# Side-chain swaps in a minibinder against a Geothermobacter VRR-NUC protein

The target was a VRR-NUC domain-containing protein from Geothermobacter.

Target sequence: MPVLVIPRSWQSSRRSNSRPVPVRRQNRKIEAATQKAIQEWFAIQKVRCERLNSGALKTDERFVRFGFPGCPDLIVLHRAVGVGFIEVKAPGGRLSREQKEFQTFCRGQGIPHLVARSLEDAIEWWRNHDHGTSRSSLG

Starting binder sequence: QSLLELFFRFIGFFGSVEKIDPKKRTISVKFKDSIFKKYPKLFEKIFKILFGKNVKIEYLKGGRARIYNVDFKR

The predicted pose of the binder on its target:
């Protein structure tokens, strides 16, 4: 089957060879790059994918940071799944308590929820994500 | 209409659509239970993404809500 793989502009060898940054700052850099790659991939697929936990909304009824504890990084809207949520994590990164509560909430509702540690995770999830049958067991 | 398809699929996780009124630009929904109370800002954001920034949500008794200022032509 053809694979929809577009991330060849991804070049890890361009990283600095200087000393590593602190783990927390490094994780944020990895997560931001992964999140951007995921958004770009979904745009190519013509699937609406938007930042959900991005601070201020341009809808601007008020200039208020949008977010709640555990808010996922991305929302996917498409008629095939209705809605899906993606939390982006560095390798080895852990969900906070509130993020795990949101994940549990999604599982209880049968809502697609992904913890993506790479673009490949999102691609596999999108292509192989439940066609409506298996994720409603236990939750 | 792709916006309404997305909306029906989204709402199906949480309840059902009771009425769509294009002339009044409203949609009425019934949630399965009080699930929207856990994440009210999530629902507000999703409805604004779907139907426009001017959307307002009125929560009613019995797990119902009415969405106002719906832009059906987005």
């Amino acid at each position: 089957m053809p694979v929809l793989v577009i991330p060849r502009s991804w070049q890890s060898s361009r990283r600095s060879n200087s000393r590593p940054v602190p783990v927390r700052r490094q994780n944020r850099k990895i997560e931001a790059a992964t999140q951007k790659a995921i958004q770009e991939w979904f745009a190519i697929q013509k699937v609406r994918c938007e930042r959900l936990n991005s601070g201020a909304l341009k809808t601007d009824e008020r200039f208020v940071r949008f977010g709640f504890p555990g808010c996922p990084d991305l929302i996917v809207l498409h008629r095939a799944v209705g809605v899906g949520f993606i939390e982006v994590k560095a390798p080895g990164g852990r969900l906070s308590r509130e993020q795990k509560e949101f994940q549990t909430f999604c599982r209880g509702q049968g809502i697609p929820h992904l913890v993506a540690r790479s673009l490949e995770d999102a691609i596999e999830w999108w292509r192989n994500h439940d066609h409506g049958t298996s994720r409603s067991s236990l939750g | 209409q792709s916006l309404l398809e997305l909306f029906f699929r989204f709402i199906g996780f949480f309840g059902s659509v009771e009425k769509i009124d294009p002339k009044k630009r409203t949609i009425s929904v019934k949630f399965k239970d009080s699930i929207f109370k856990k994440y009210p800002k999530l629902f507000e954001k999703i409805f604004k993404i779907l139907f426009g920034k001017n959307v307002k949500i009125e929560y009613l008794k019995g797990g119902r809500a009415r969405i106002y200022n719906v832009d059906f032509k987005r």

All structures and effects described here were computed from predicted interfaces, and none was measured.

## The target's aromatic patch and its borders

The first design made the swap Y39→V in the starting binder, the initial reference. Y39 lay in a loop, against target F68, F102 and F105. Predicted affinity fell sharply, and the binder could not be placed reliably. Valine was probably too short to span these rings.

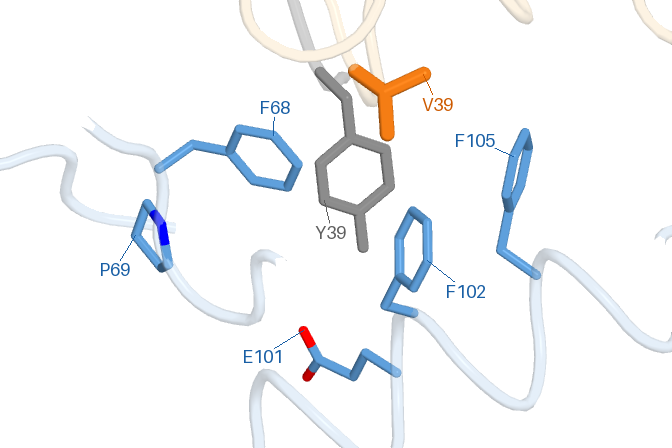
Y39→V, with the old side chain in gray, the new one in orange and target residues, including F68, F102 and F105, in blue. Throughout, dashed lines are the polar contacts of just the one model drawn; the description keeps to bonds found in a majority of the models.

L42→M changed a helix 3 leucine that touched target F68, F85 and F102. The modelled interface improved, and this design became the reference. Methionine met target F68, F102 and F105, suggesting that its longer, flexible chain fitted better among the rings.

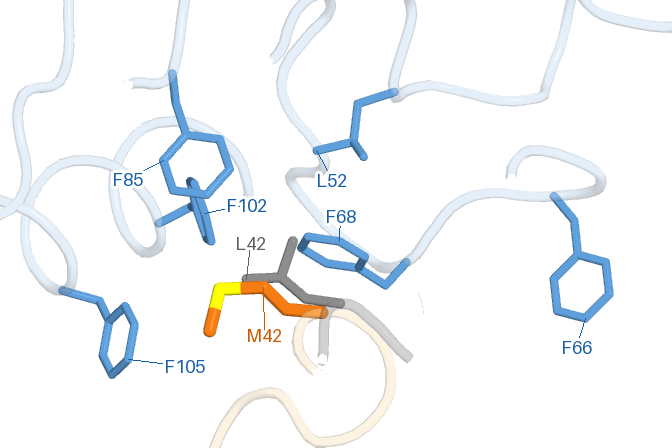
L42→M among target F68, F85, F102 and F105.

The next design paired E5→Q in helix 1 with I49→V in helix 3. E5 formed a salt bridge with target R79, and the backbone of I49 hydrogen-bonded to target R48. The pair was predicted to be very harmful. Q5 only grazed R79, while V49 kept its bond and touched target E50. Binder Y39 and K45 also lost hydrogen bonds to the target backbone. These polar losses may explain the decline, though neither swap was tested alone.

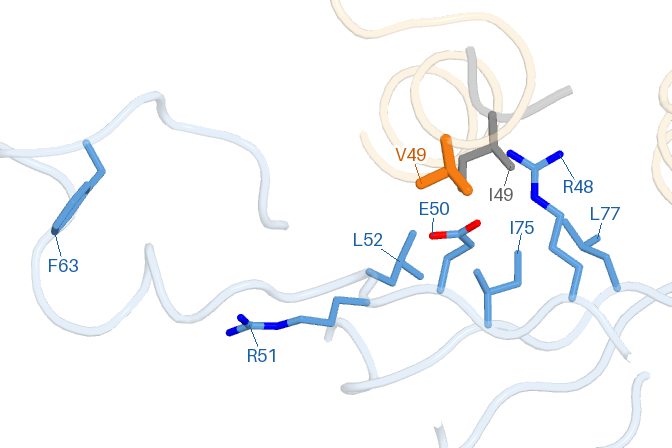
I49→V near target R48, E50 and I75.

Y39→N replaced the loop tyrosine, which in this reference both touched the aromatic patch and hydrogen-bonded to the backbone of target F102. The modelled interface deteriorated severely, leaving no dependable binding mode. A small polar amide was probably a poor partner for phenylalanine rings.

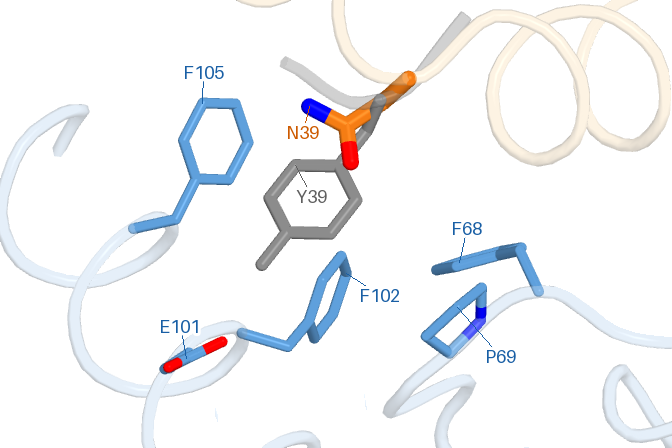
Y39→N laid onto the earlier design's pose, beside target F68, F102 and F105.

Y39→I put a branched hydrophobic residue in place of the same ring and its bond to target F102. Predicted affinity dropped steeply, and the binder's placement became uncertain. Hydrophobicity alone appeared insufficient here.

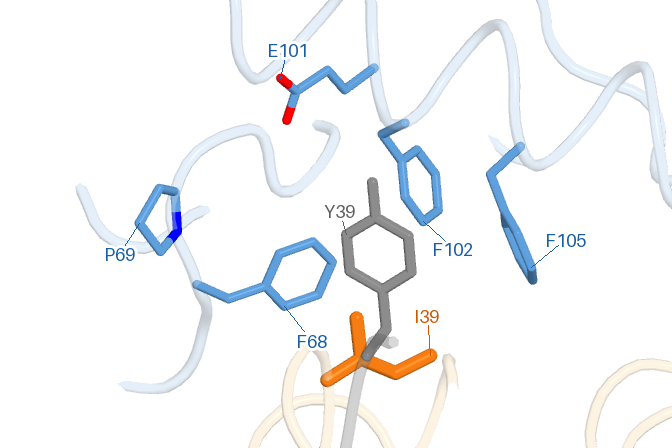
Y39→I facing target F68, F102 and F105.

Y39→F removed only the tyrosine's hydroxyl and came with L50→V, at a helix 3 leucine that brushed target L77. Together they were predicted to diminish binding greatly, and no trustworthy complex emerged. Losing the hydroxyl's capacity to bond to target F102 was a plausible cause, but shortening binder L50 could also have contributed.

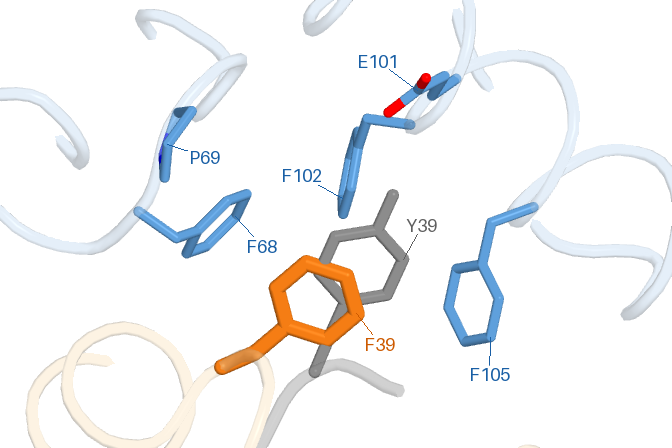
Y39→F beside target F68, F102 and F105.

Another design combined M42→I and K45→L in helix 3. M42 sat in the aromatic patch, while K45 rested on target L52 and hydrogen-bonded to the target backbone at L52 and F66. Predicted affinity fell. I42 touched target F68 and F85 but not F102 or F105, and L45 met target L52 and L57 without the hydrogen bonds. Either loss could have been responsible.

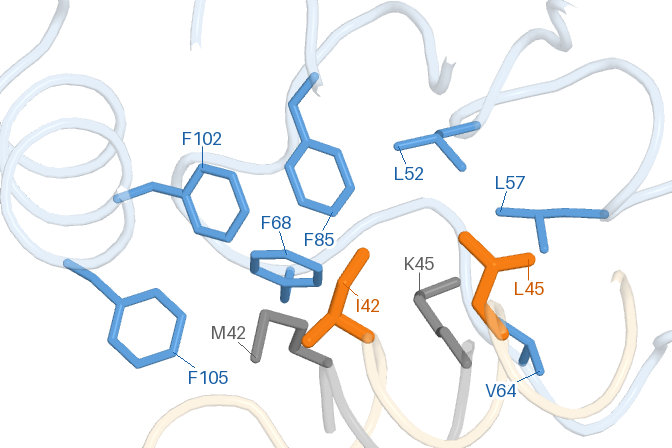
M42→I and K45→L with target L52, L57, F68 and F85.

I35→F enlarged a helix 2 residue that leaned on target F105. The swap was predicted to be harmful. F35 still touched F105, but binder M42 no longer did, and binder K45 lost its bond to target F66. The bulkier ring may have disturbed the neighbouring fit.

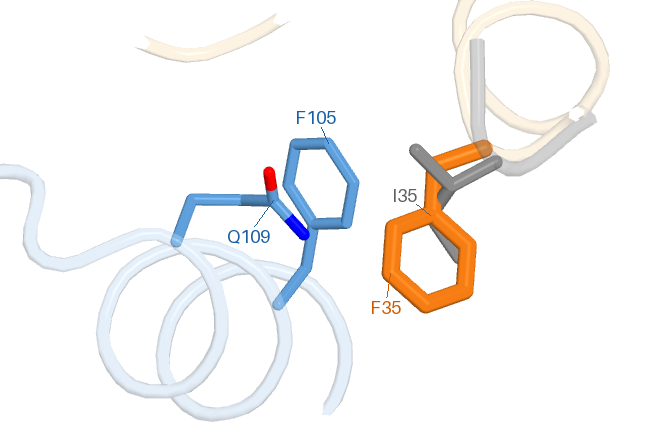
I35→F next to target F105 and Q109.

Y39→M exchanged the ring lying on target F68, F102 and F105 for a flexible chain. The modelled interface became much worse, with no reliable placement of the binder. Methionine had suited binder position 42, but this site seemed to need tyrosine's flat ring, its hydroxyl, or both.

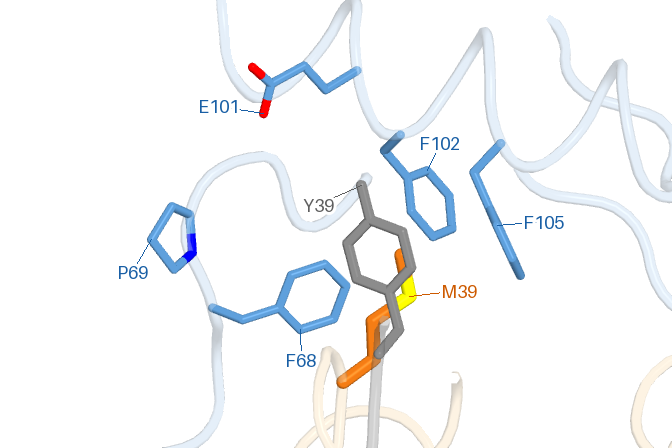
Y39→M beside target F68, F102 and F105.

K45→M was tested with A65→I. K45 bonded to the backbone of target L52 and F66, whereas A65, in strand 4, had no consistent target contact. Predicted affinity rose, and both swaps entered the reference. M45 lay against target L52 and F68, so nonpolar contact may have outweighed the lost bonds. I65 also lacked consistent contact, although an effect through the binder's fold could not be excluded.

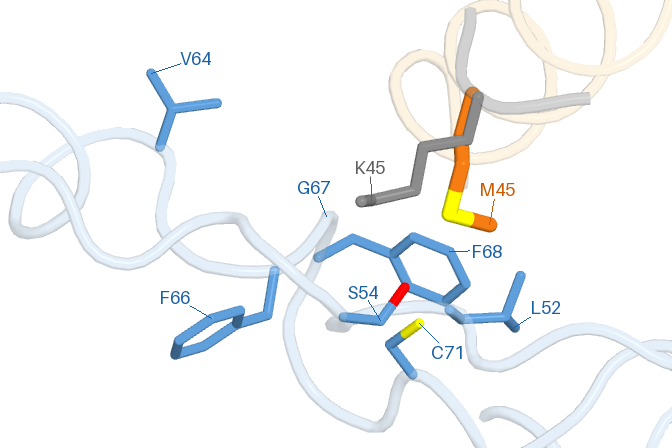
K45→M near target L52, F66 and F68.

## The target loops facing helix 1

F13→H altered a helix 1 residue that rested on target G110 and I111. The swap was predicted to boost binding and was carried into the reference. Histidine kept those contacts and added a hydrogen bond to the backbone of target Q109. A ring with polar nitrogens probably suited this accessible backbone better than a purely nonpolar one.

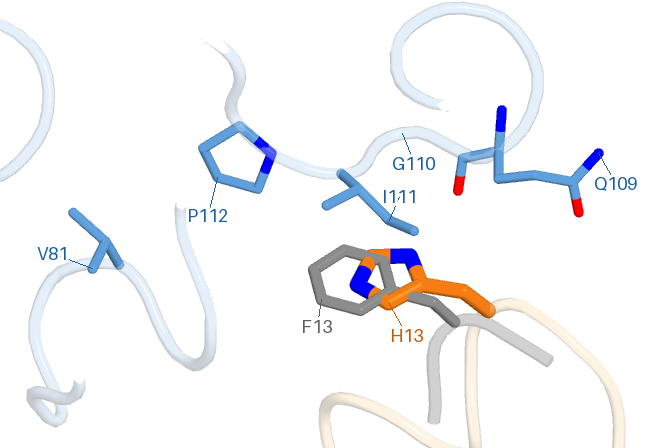
F13→H beside target Q109, G110 and I111.

F10→H was combined with R74→E. F10, in helix 1, touched target V83, and the binder's terminal R74 lay near the like-charged target R48. The modelled interface deteriorated markedly, and the binder shifted. H10 left V83 for target V81 and G82, bonding to the V81 backbone, while binder R9 lost its bond to target R79. E74 scarcely reached R48. Any relief of charge repulsion apparently failed to offset the rearrangement, which could not be assigned to either swap.

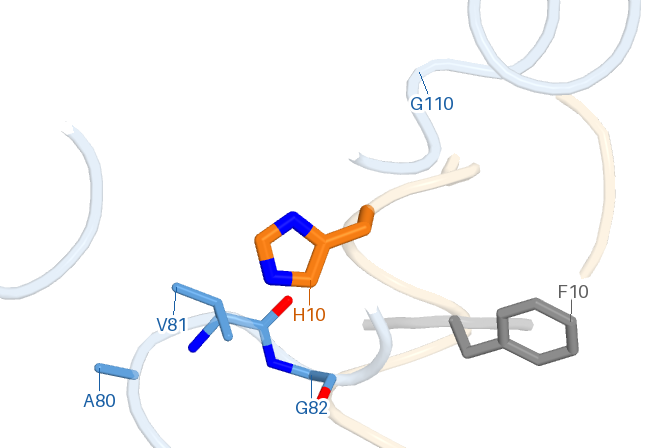
F10→H near target V81 and G82, with the old binder laid onto the new pose.

L6→D and L50→Y replaced leucines that both touched target L77; L6, in helix 1, also met target H78 and G82. Predicted affinity fell far below that of the reference. D6 kept H78 and bonded to the backbone of target R79, while Y50 touched target L77 and V83 and bonded to the G82 backbone. Placing a charge at a largely nonpolar site, or crowding it with tyrosine, may have cost more than the new bonds returned.

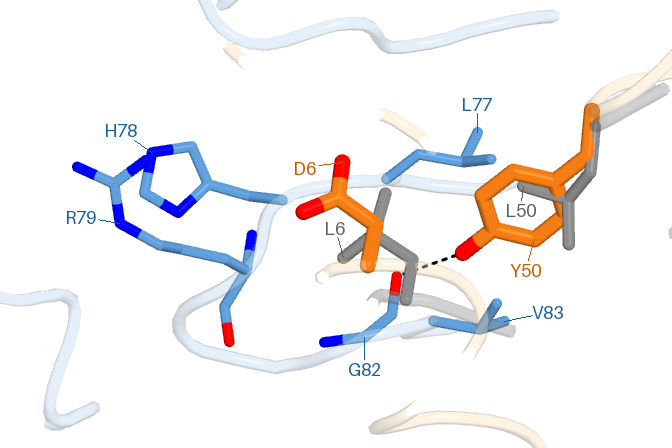
L6→D and L50→Y with target L77, H78, R79, G82 and V83.

## The target's strands, aromatic patch and adjoining loops

M42→I returned, this time with I49→M. In the reference, M42 touched target F68, F85, F102 and F105, while I49 bonded to target R48 and touched I75. The combination was predicted to diminish binding. M49 added contacts with target E50 and L77, but I42 again lacked F102 and F105. This recurring loss suggested that isoleucine's reach was too short, although that swap was never isolated.

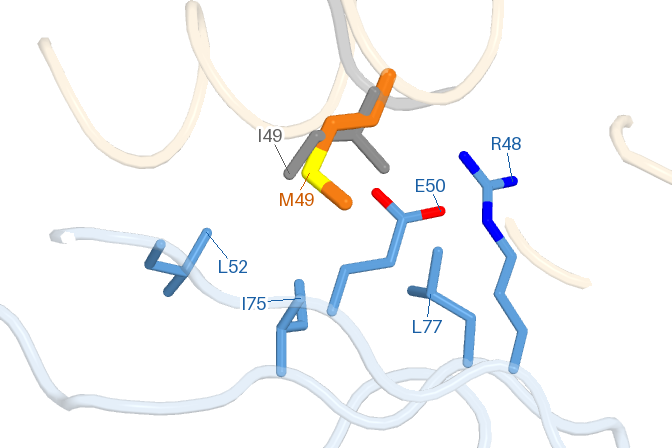
I49→M among target R48, E50, I75 and L77.

Y39→E introduced an acid where tyrosine covered the aromatic patch and bonded to target F102. It was predicted to be highly harmful. Glutamate retained contact only with target F105, probably because its charged tip was poorly matched to the nonpolar rings.

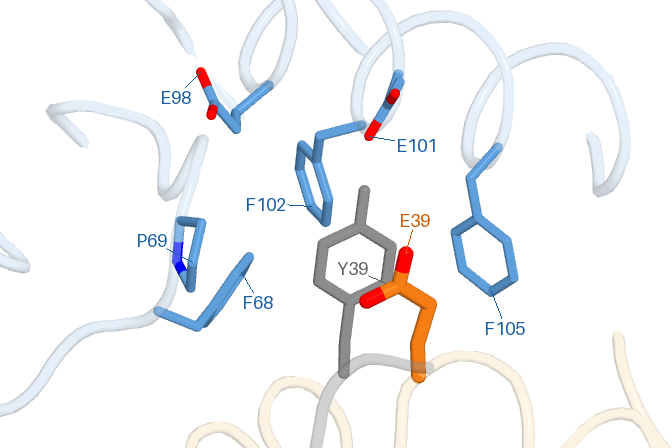
Y39→E near target F68, E101, F102 and F105.

R9→K accompanied L50→Q. R9, in helix 1, bonded to the backbone of target R79 and lay along V81 and G82, while L50 touched target L77. The predicted loss of affinity was large. K9 made no lasting contact, and Q50 only skimmed L77. Lysine kept the charge but lacked arginine's broad hydrogen-bonding head, and glutamine made a nonpolar contact polar, so either could have mattered.

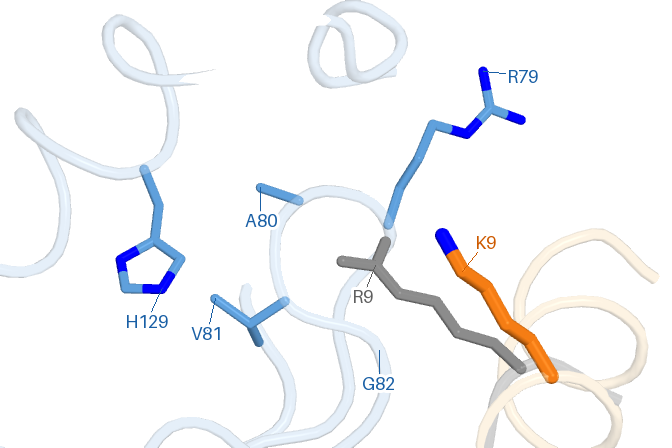
R9→K beside target R79, V81 and G82.

H13→T and F14→Q removed adjacent rings from helix 1. H13 bonded to target Q109 and touched G110 and I111, while F14 met target F105, Q109 and I111. The modelled interface worsened greatly. T13 had no stable contact, and Q14 hardly reached Q109. The smaller polar residues probably left this surface uncovered, though their separate effects were unresolved.

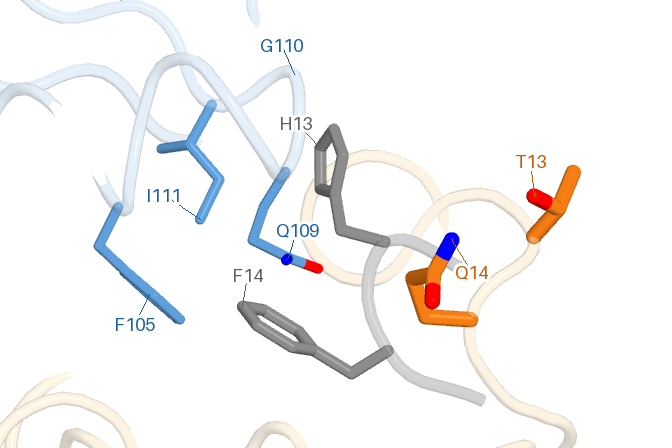
H13→T and F14→Q with target F105, Q109, G110 and I111.

## The interface as a whole

The best design carried F13→H, L42→M, K45→M and A65→I. Its interface was modelled with confidence, and its predicted binding was far better than that of the starting binder.

Final binder sequence: QSLLELFFRFIGHFGSVEKIDPKKRTISVKFKDSIFKKYPKMFEMIFKILFGKNVKIEYLKGGRIRIYNVDFKR

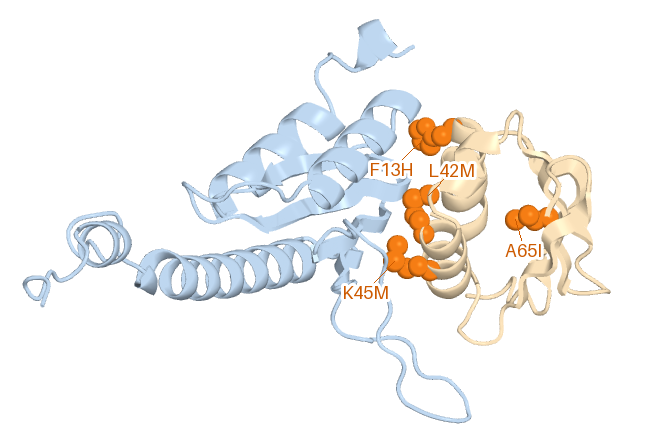
The final complex, with the target in pale blue, the binder in pale orange and side chains that differ from the start as orange spheres.

The predictions favored a binder that covered target F68, F102 and F105 with tyrosine at position 39 and methionine at 42. Every design that replaced binder Y39 fared much worse. Nearby, isoleucine was preferred to phenylalanine at binder position 35, and methionine at 45 was favored when introduced together with isoleucine at 65.

Along helix 1, the predictions favored histidine at 13, which added a hydrogen bond to the target backbone while preserving the ring's contacts. Paired swaps gave less direct support for keeping binder E5 and R9 for polar bonds to target R79, aromatic residues at binder positions 10 and 14, and leucines at 6 and 50. The changes to avoid, by these predictions, were shrinking the interface rings, placing charges against nonpolar surfaces, and gaining hydrogen bonds at the expense of existing hydrophobic contact.